# A nanobody against an ArsR family regulator

The site on this target, a DNA-binding transcriptional regulator of the ArsR family from Actinomycetes, posed a problem of mixed chemistry. A tryptophan on a β-strand offered a broad nonpolar face, but an arginine and a glutamate lay nearby. A binder had to cover the ring while accommodating both charges.

Target sequence: MSVDAVLGALADPTRRELLDVLAELGQASATTLGARLPVTRQAVMKHLLVLEQAGLVSSWRAGRQVLYQVESGPLEGASRYLSGLASSWDRRLAMLKRVAEQ

Starting nanobody: QVQLVESGGGLVQAGGSLKVSCAASGRTFSTYDMAWFRQAPGKEREFVSGINRNGRTHYADSVKGRFTISRDNTKNTVSLQMDSLKPEDTAVYYCAAVSARRVWGSGPDDYDYWGQGTQVTVSS

A model of the two together, with the target as the first chain:
Amino acid sequence: MSVDAVLGALADPTRRELLDVLAELGQASATTLGARLPVTRQAVMKHLLVLEQAGLVSSWRAGRQVLYQVESGPLEGASRYLSGLASSWDRRLAMLKRVAEQ
Amino acid sequence: QVQLVESGGGLVQAGGSLKVSCAASGRTFSTYDMAWFRQAPGKEREFVSGINRNGRTHYADSVKGRFTISRDNTKNTVSLQMDSLKPEDTAVYYCAAVSARRVWGSGPDDYDYWGQGTQVTVSS
């Protein structure tokens, strides 16, 4: 998944809380997540779609029930991207400081 | 669109091992969730094992600990290593695929694309 999709999905505090609850439970249905979050089940379903499209959750159908779980890979990719960006800024700022001190 | 071709079936003695493979062709194999199903004569097609696009796996209780599913996105293959085989494992084994836009699951109706099957026979 693209870093843009991951960062966009994480920009919403409700989606971050949903991910935290889901990680705590290991896997859960939308009904179970709705019971743990201060939003409607319909809102949970919409958030899960965004998270699934970003690759941050996956789903599994077991009989009549759909269970969701977190996927850490795309999050780890986004973390590496952000760390690289911060390092790039530090290098550029250090260069500017050296030039300014000349 | 994906096309699936199974191979590696055959006759094996109880307690033996066999590896079946599924070659996938078409665009974007890495975005598909995959599964193996099997069908014994007179029975319904049943879920054996699945592996999603991120490598997460599921196993039917009857094969857990004996079968190992794996995928290789560079070769566009899904494999099922079957150890400690029993006569009740005798069936036609089918590879199945579903796109990321649908729910991955244990039911045959959860899958859009199917291979032709490969026969696995376990003699006592």
């Amino acid at each position: 998944m693209s870093v843009d999709a991951v960062l966009g999905a994480l920009a919403d505090p409700t989606r971050r809380e949903l991910l935290d609850v889901l990680a705590e439970l290991g896997q859960a249905s939308a009904t179970t997540l709705g019971a743990r979050l201060p939003v409607t089940r319909q809102a949970v379903m919409k958030h899960l779609l965004v998270l699934e499209q970003a690759g941050l959750v996956s789903s599994w159908r077991a009989g009549r029930q759909v269970l969701y779980q977190v996927e850490s890979g795309p999050l780890e990719g986004a973390s590496r991207y952000l760390s690289g960006l911060a390092s790039s800024w530090d290098r550029r700022l250090a260069m500017l400081k050296r030039v300014a001190e000349q | 669109q994906v096309q699936l071709v199974e191979s590696g079936g055959g006759l094996v003695q109880a307690g033996g091992s066999l590896k079946v493979s599924c070659a996938a062709s078409g665009r974007t194999f890495s975005t598909y969730d995959m599964a193996w199903f099997r069908q014994a004569p007179g029975k319904e097609r049943e879920f054996v094992s699945g592996i999603n696009r991120n490598g997460r796996t599921h196993y039917a209780d009857s094969v857990k600990g004996r079968f190992t599913i794996s995928r290789d996105n560079t070769k566009n293959t899904v494999s099922l290593q079957m150890d400690s085989l029993k006569p009740e494992d005798t069936a036609v084994y089918y590879c199945a695929a579903v796109s990321a836009r649908r729910v991955w699951g244990s039911g045959p109706d959860d899958y859009d694309y199917w291979g032709q099957g490969t026969q696995v026979t376990v003699s006592s």

All structures were computed, and each outcome came from comparing predicted interfaces, with nothing measured. Numbering runs sequentially along each chain rather than following an antibody scheme. Residues belong to the binder unless labelled as the target's.

## Around the target's Trp60 and Arg61

The first variant had phenylalanine in place of His58, leucine in place of Gly105 and serine in place of Asp110. His58, in CDR2, had rested on target Trp60. In CDR3, Gly105 had grazed target Trp60 and Arg61, and Asp110 had formed a salt bridge with that arginine. The variant ranked worse than the start and had no reliable pose. Serine cannot supply the lost charge, though any of the swaps could have been responsible.

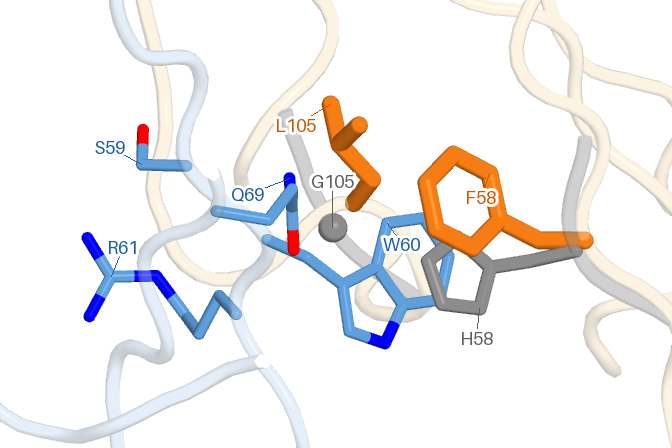
Phenylalanine in place of His58 and leucine in place of Gly105, overlaid on the earlier pose near target Trp60 and Arg61, with old side chains gray, new ones orange and target residues blue. These views use one predicted model apiece and draw its polar contacts as dashes; the text follows the consensus of the predictions, so the two can differ.

Next came threonine in place of Asn54, valine in place of His58 and glutamate in place of Gly105. Asn54 had lain against target Glu71, and the other two beside target Trp60. This combination also came out behind in the prediction. Its placement was uncertain, but valine would plausibly cover less of the tryptophan than a ring had.

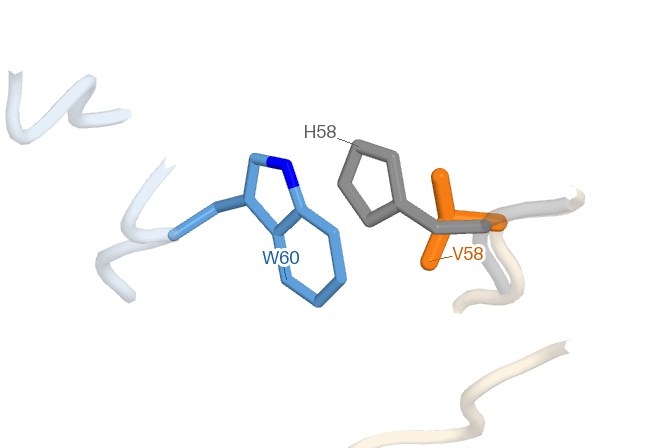
Valine in place of His58, overlaid on the earlier pose beside target Trp60.

A single swap put histidine in place of Trp104, which had pressed against target Trp60 and shared a backbone hydrogen bond with target Arg61. The variant was predicted to bind more tightly and became the current lead. Histidine kept both interactions, so the contacts did not explain the gain, but the large indole appeared dispensable.

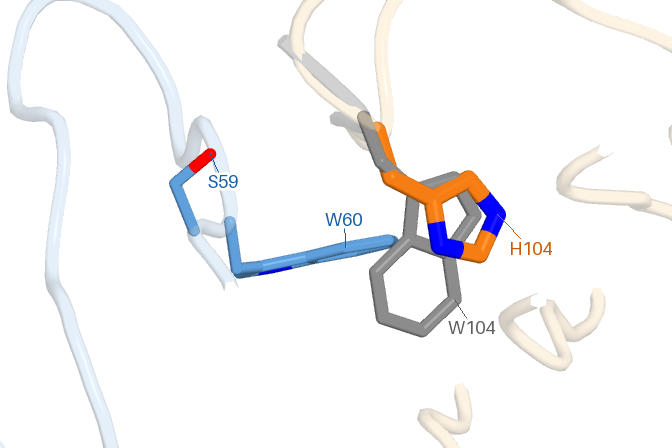
Histidine in place of Trp104, near target Ser59 and Trp60.

Lysine in place of Arg53 was combined with glutamine in place of His58 and glutamate in place of Asp110. Arg53 had lacked a steady partner, His58 had touched target Trp60, and Asp110 had paired with target Arg61. The result ranked far worse, with no dependable pose. Every charge was preserved, which suggested that shape or reach mattered too.

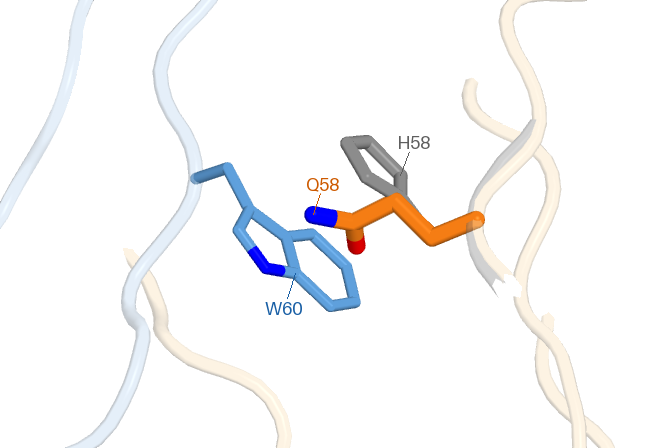
Glutamine in place of His58, overlaid on the earlier pose beside target Trp60.

Within CDR3, one variant carried tyrosine in place of both His104 and Gly105, plus valine in place of Tyr111. All three had bordered target Trp60, the latter two only lightly. These swaps were expected to reduce affinity sharply. No convincing complex emerged, perhaps because adjacent tyrosines crowded the backbone pairing with target Arg61.

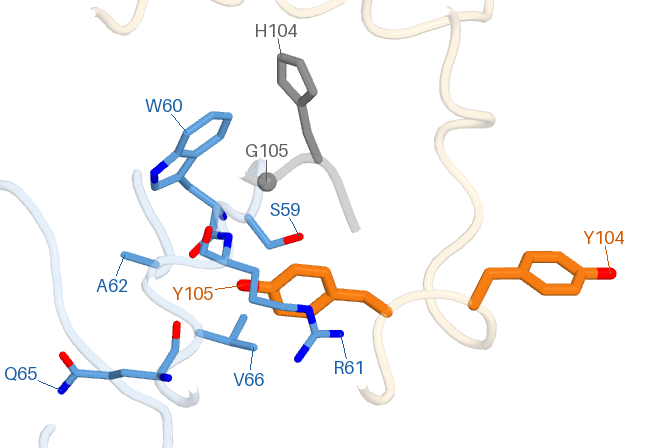
Tyrosines in place of His104 and Gly105, overlaid on the earlier pose near target Trp60, Arg61 and Val66.

## CDR2 and the target's Glu71

Arg56 had formed a salt bridge with target Glu71, leaned on target Gln69 and hydrogen-bonded to the backbone of target Val70. Lysine in place of Arg56 arrived with tyrosine in place of Val103, which had nestled against target Arg61 and Val66, and arginine in place of Gly105. The variant fell far behind in the prediction and could not be placed reliably. Added bulk in CDR3, or a positive charge near target Arg61, may have interfered.

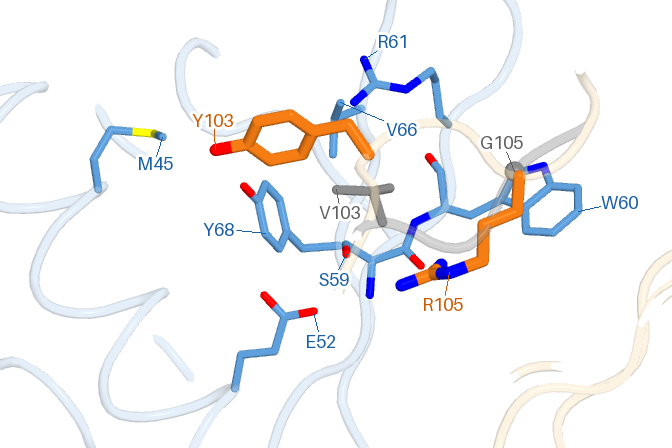
Tyrosine in place of Val103 and arginine in place of Gly105, overlaid on the earlier pose near target Trp60, Arg61 and Val66.

Another variant used aspartate in place of Asn54, by then only brushing target Gly55 and Glu71, and isoleucine in place of His58, the neighbour of target Trp60. Predicted binding was much weaker, and the pose was uncertain. Aspartate may have been repelled by target Glu71, although the loss of the ring could not be separated from that.

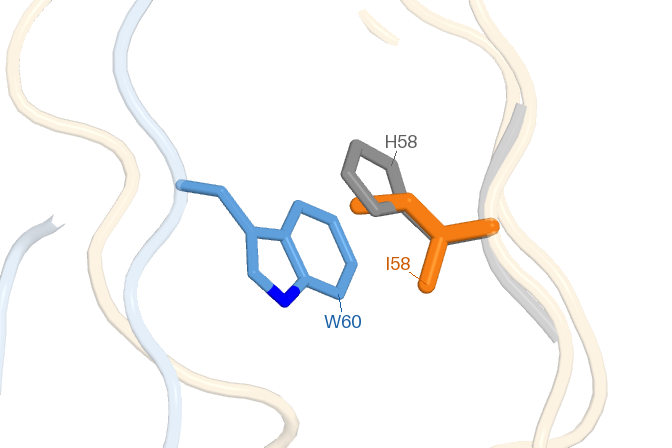
Isoleucine in place of His58, overlaid on the earlier pose beside target Trp60.

Proline in place of Arg56, the partner of target Glu71, was tried with leucine in place of Val103, beside target Arg61 and Val66. The pair was predicted to diminish binding greatly and gave no trustworthy pose. Proline removes the charge and restricts the backbone, either of which could have unsettled CDR2.

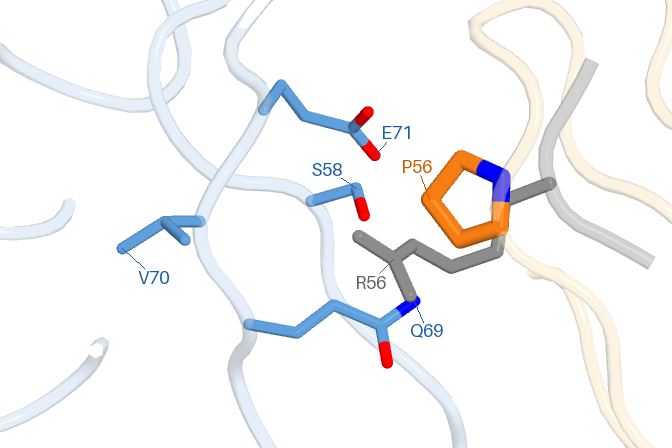
Proline in place of Arg56, near target Gln69, Val70 and Glu71.

Glycine in place of Arg56 followed, with tyrosine in place of His58 and serine in place of Gly105. The old residues had met target Glu71 in the first case and target Trp60 in the other two. This variant ranked far worse, again without a settled pose. If the missing salt bridge was the cause, a larger ring at 58 had not compensated.

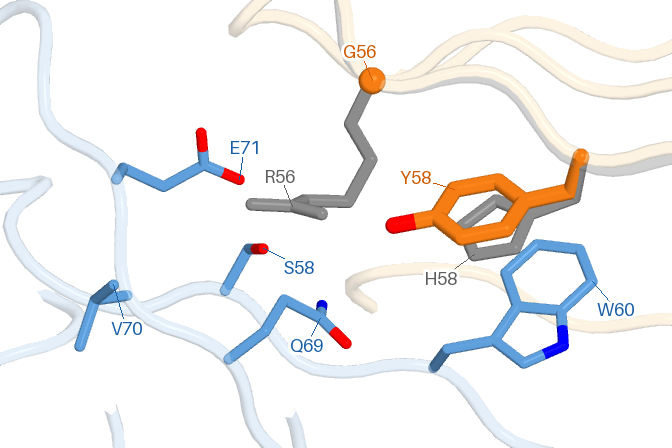
Tyrosine in place of His58 and glycine in place of Arg56, overlaid on the earlier pose near target Trp60 and Glu71.

Phenylalanine in place of Arg56 was joined by aspartate in place of Gly105 and valine in place of Tyr111. These swaps replaced the partner of target Glu71 and two light contacts with target Trp60. The design came out far behind in the prediction. With no credible pose, the lost charge pair was only one candidate explanation.

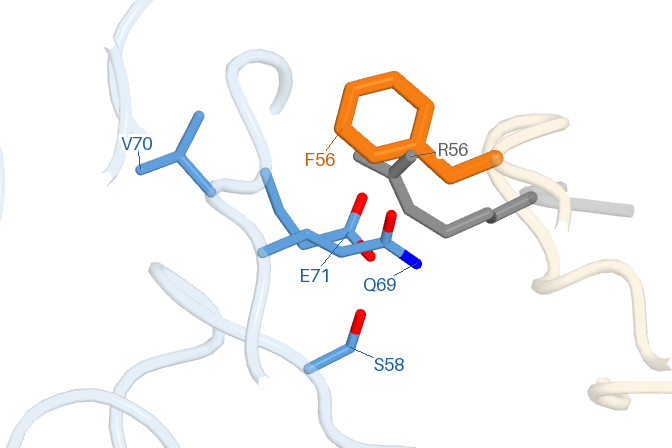
Phenylalanine in place of Arg56, near target Gln69, Val70 and Glu71.

The next variant had phenylalanine in place of Asn54, which had skimmed target Gly55 and Glu71, and serine in place of Ala100, which had no lasting contact. Together they were predicted to boost binding, and the variant became the current lead. Phe54 spread across target Gly55, Ser58, Glu71 and Pro74, while Asn52 gained a hydrogen bond to target Ser58. Ser100 found no steady partner, so the ring's added coverage was the likelier cause, though it was not tested alone.

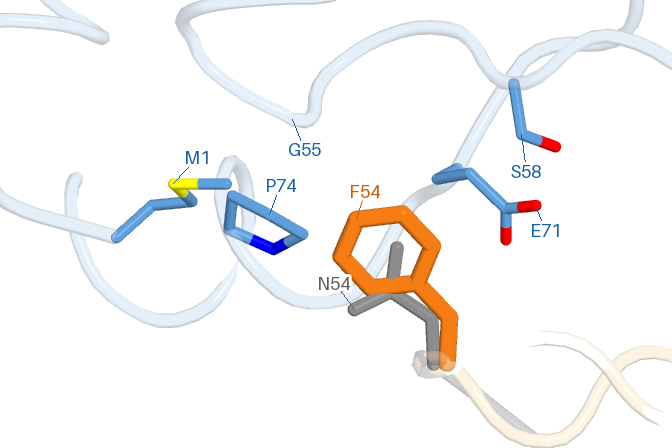
Phenylalanine in place of Asn54, among target Gly55, Ser58, Glu71 and Pro74.

On this background, phenylalanine in place of Arg56 was tested by itself. The arginine had still been touching target Gln69, Val70 and Glu71. The swap was expected to reduce affinity severely, and the pose became unreliable. This isolated position 56 and suggested that a nonpolar ring could not replace its polar interactions.

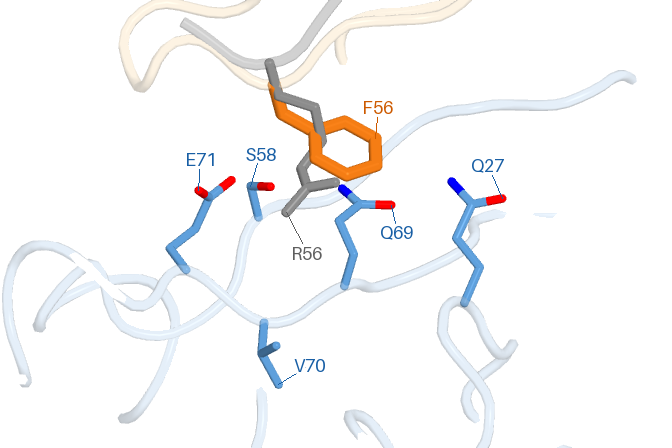
Phenylalanine in place of Arg56, with target Ser58, Gln69, Val70 and Glu71.

Tyrosine in place of Arg56 altered the same three contacts. It too ranked far worse. Tyr56 still lay against target Gln69, but the salt bridge and the hydrogen bond to target Val70 were gone. Packing, even with a hydroxyl available, seemed a poor substitute for charge.

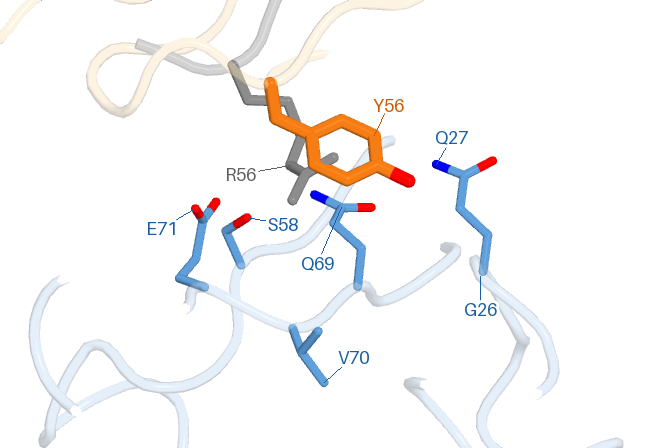
Tyrosine in place of Arg56, near target Gln69, Val70 and Glu71.

Lysine in place of Arg56 then returned, with tryptophan in place of His58 and methionine in place of His104. The arginine had paired with target Glu71, and both histidines had touched target Trp60. This variant came out ahead in the prediction and became the current lead.

Lys56 kept the salt bridge while giving up target Gln69 and Val70. Trp58 covered target Ser58 as well as Trp60, and Met104 preserved the histidine's packing and backbone bond. Phe54 shifted from target Ser58 toward target Glu52 and Gln53, and Asn52 lost its hydrogen bonds to target Ser58 and Glu71. Broader packing with the charge intact may have outweighed those losses, but no swap could be credited individually. The earlier setback with lysine had probably come from its companions.

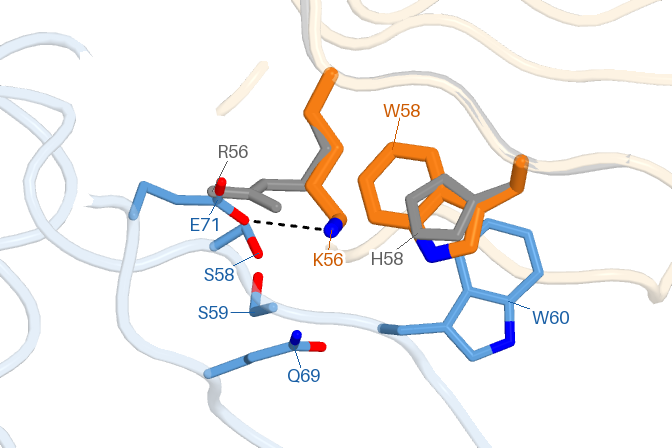
Lysine in place of Arg56 and tryptophan in place of His58, with the old binder overlaid on the new pose near target Ser58, Trp60 and Glu71.

## The rim of the interface

Tyrosine in place of Arg101 changed a CDR3 residue that had no stable contact with the target. The variant ranked about the same, and the current lead was kept. Tyr101 also lacked a steady partner, which probably explained the indifference.

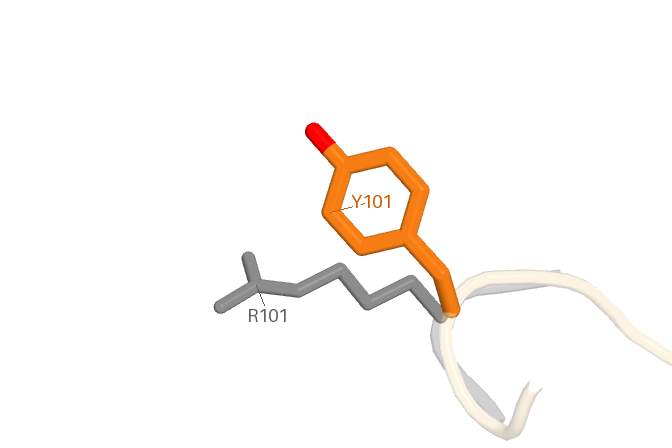
Tyrosine in place of Arg101, with no target residue close enough to be drawn.

Tyrosine in place of Arg101 was then combined with phenylalanine in place of Arg53 and asparagine in place of Asp33, in CDR1. Of the old residues, only Arg53 had reached the target, grazing its Glu52. The combination was predicted to bind more tightly and became the current lead.

Phe53 settled against target Met1, Glu52 and Gln53, and Tyr101 now met target Leu49 and Gln53. Phe54 moved back onto target Ser58 and Glu71, the backbone of Ser100 hydrogen-bonded to target Gln53, and Asn33 made no steady contact. The two new rings seemed to extend the interface along the target's helix. Since tyrosine alone had made no difference, any benefit from it apparently depended on the accompanying swaps.

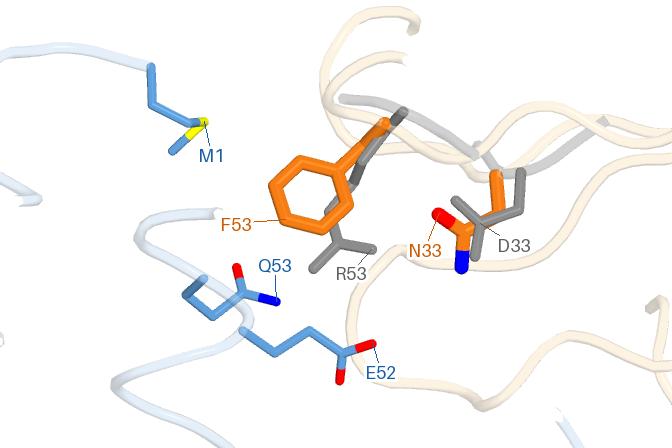
Phenylalanine in place of Arg53 and asparagine in place of Asp33, near target Met1, Glu52 and Gln53.

## What the target wants from a binder

That variant was the best overall, ranking far better than the start with a confidently predicted interface.

Final nanobody: QVQLVESGGGLVQAGGSLKVSCAASGRTFSTYNMAWFRQAPGKEREFVSGINFFGKTWYADSVKGRFTISRDNTKNTVSLQMDSLKPEDTAVYYCAAVSSYRVMGSGPDDYDYWGQGTQVTVSS

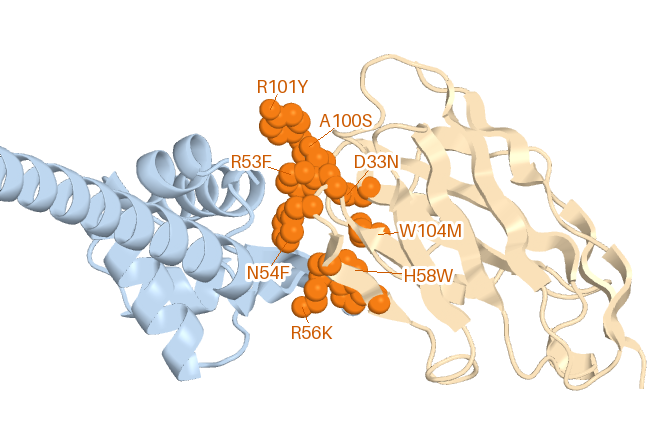
The whole final complex, with the target pale blue, the binder pale orange and side chains that differ from the start as orange spheres.

The predictions favored surrounding target Trp60 with nonpolar side chains: framework Phe47, Trp58, Val103 and Met104. Position 104 did not need a ring, and every lead kept its backbone bond to target Arg61. Two salt bridges flanked this core, from arginine or lysine at 56 to target Glu71, and from Asp110 to target Arg61. Beyond it, the predictions favored aromatic rings at 53, 54 and 101, covering the target's helix and adjoining surface, with Ser100 hydrogen-bonded to target Gln53. These rings brought gains only as parts of combinations.

The clearest thing to avoid was an uncharged residue at 56, where phenylalanine and tyrosine each caused a large predicted loss on their own. Variants that replaced Val103, Gly105, Asp110 or Tyr111, put aspartate or threonine at 54, or replaced His58 with anything but tryptophan also ranked worse. All of those carried several swaps, so they gave grounds for caution rather than firm rules.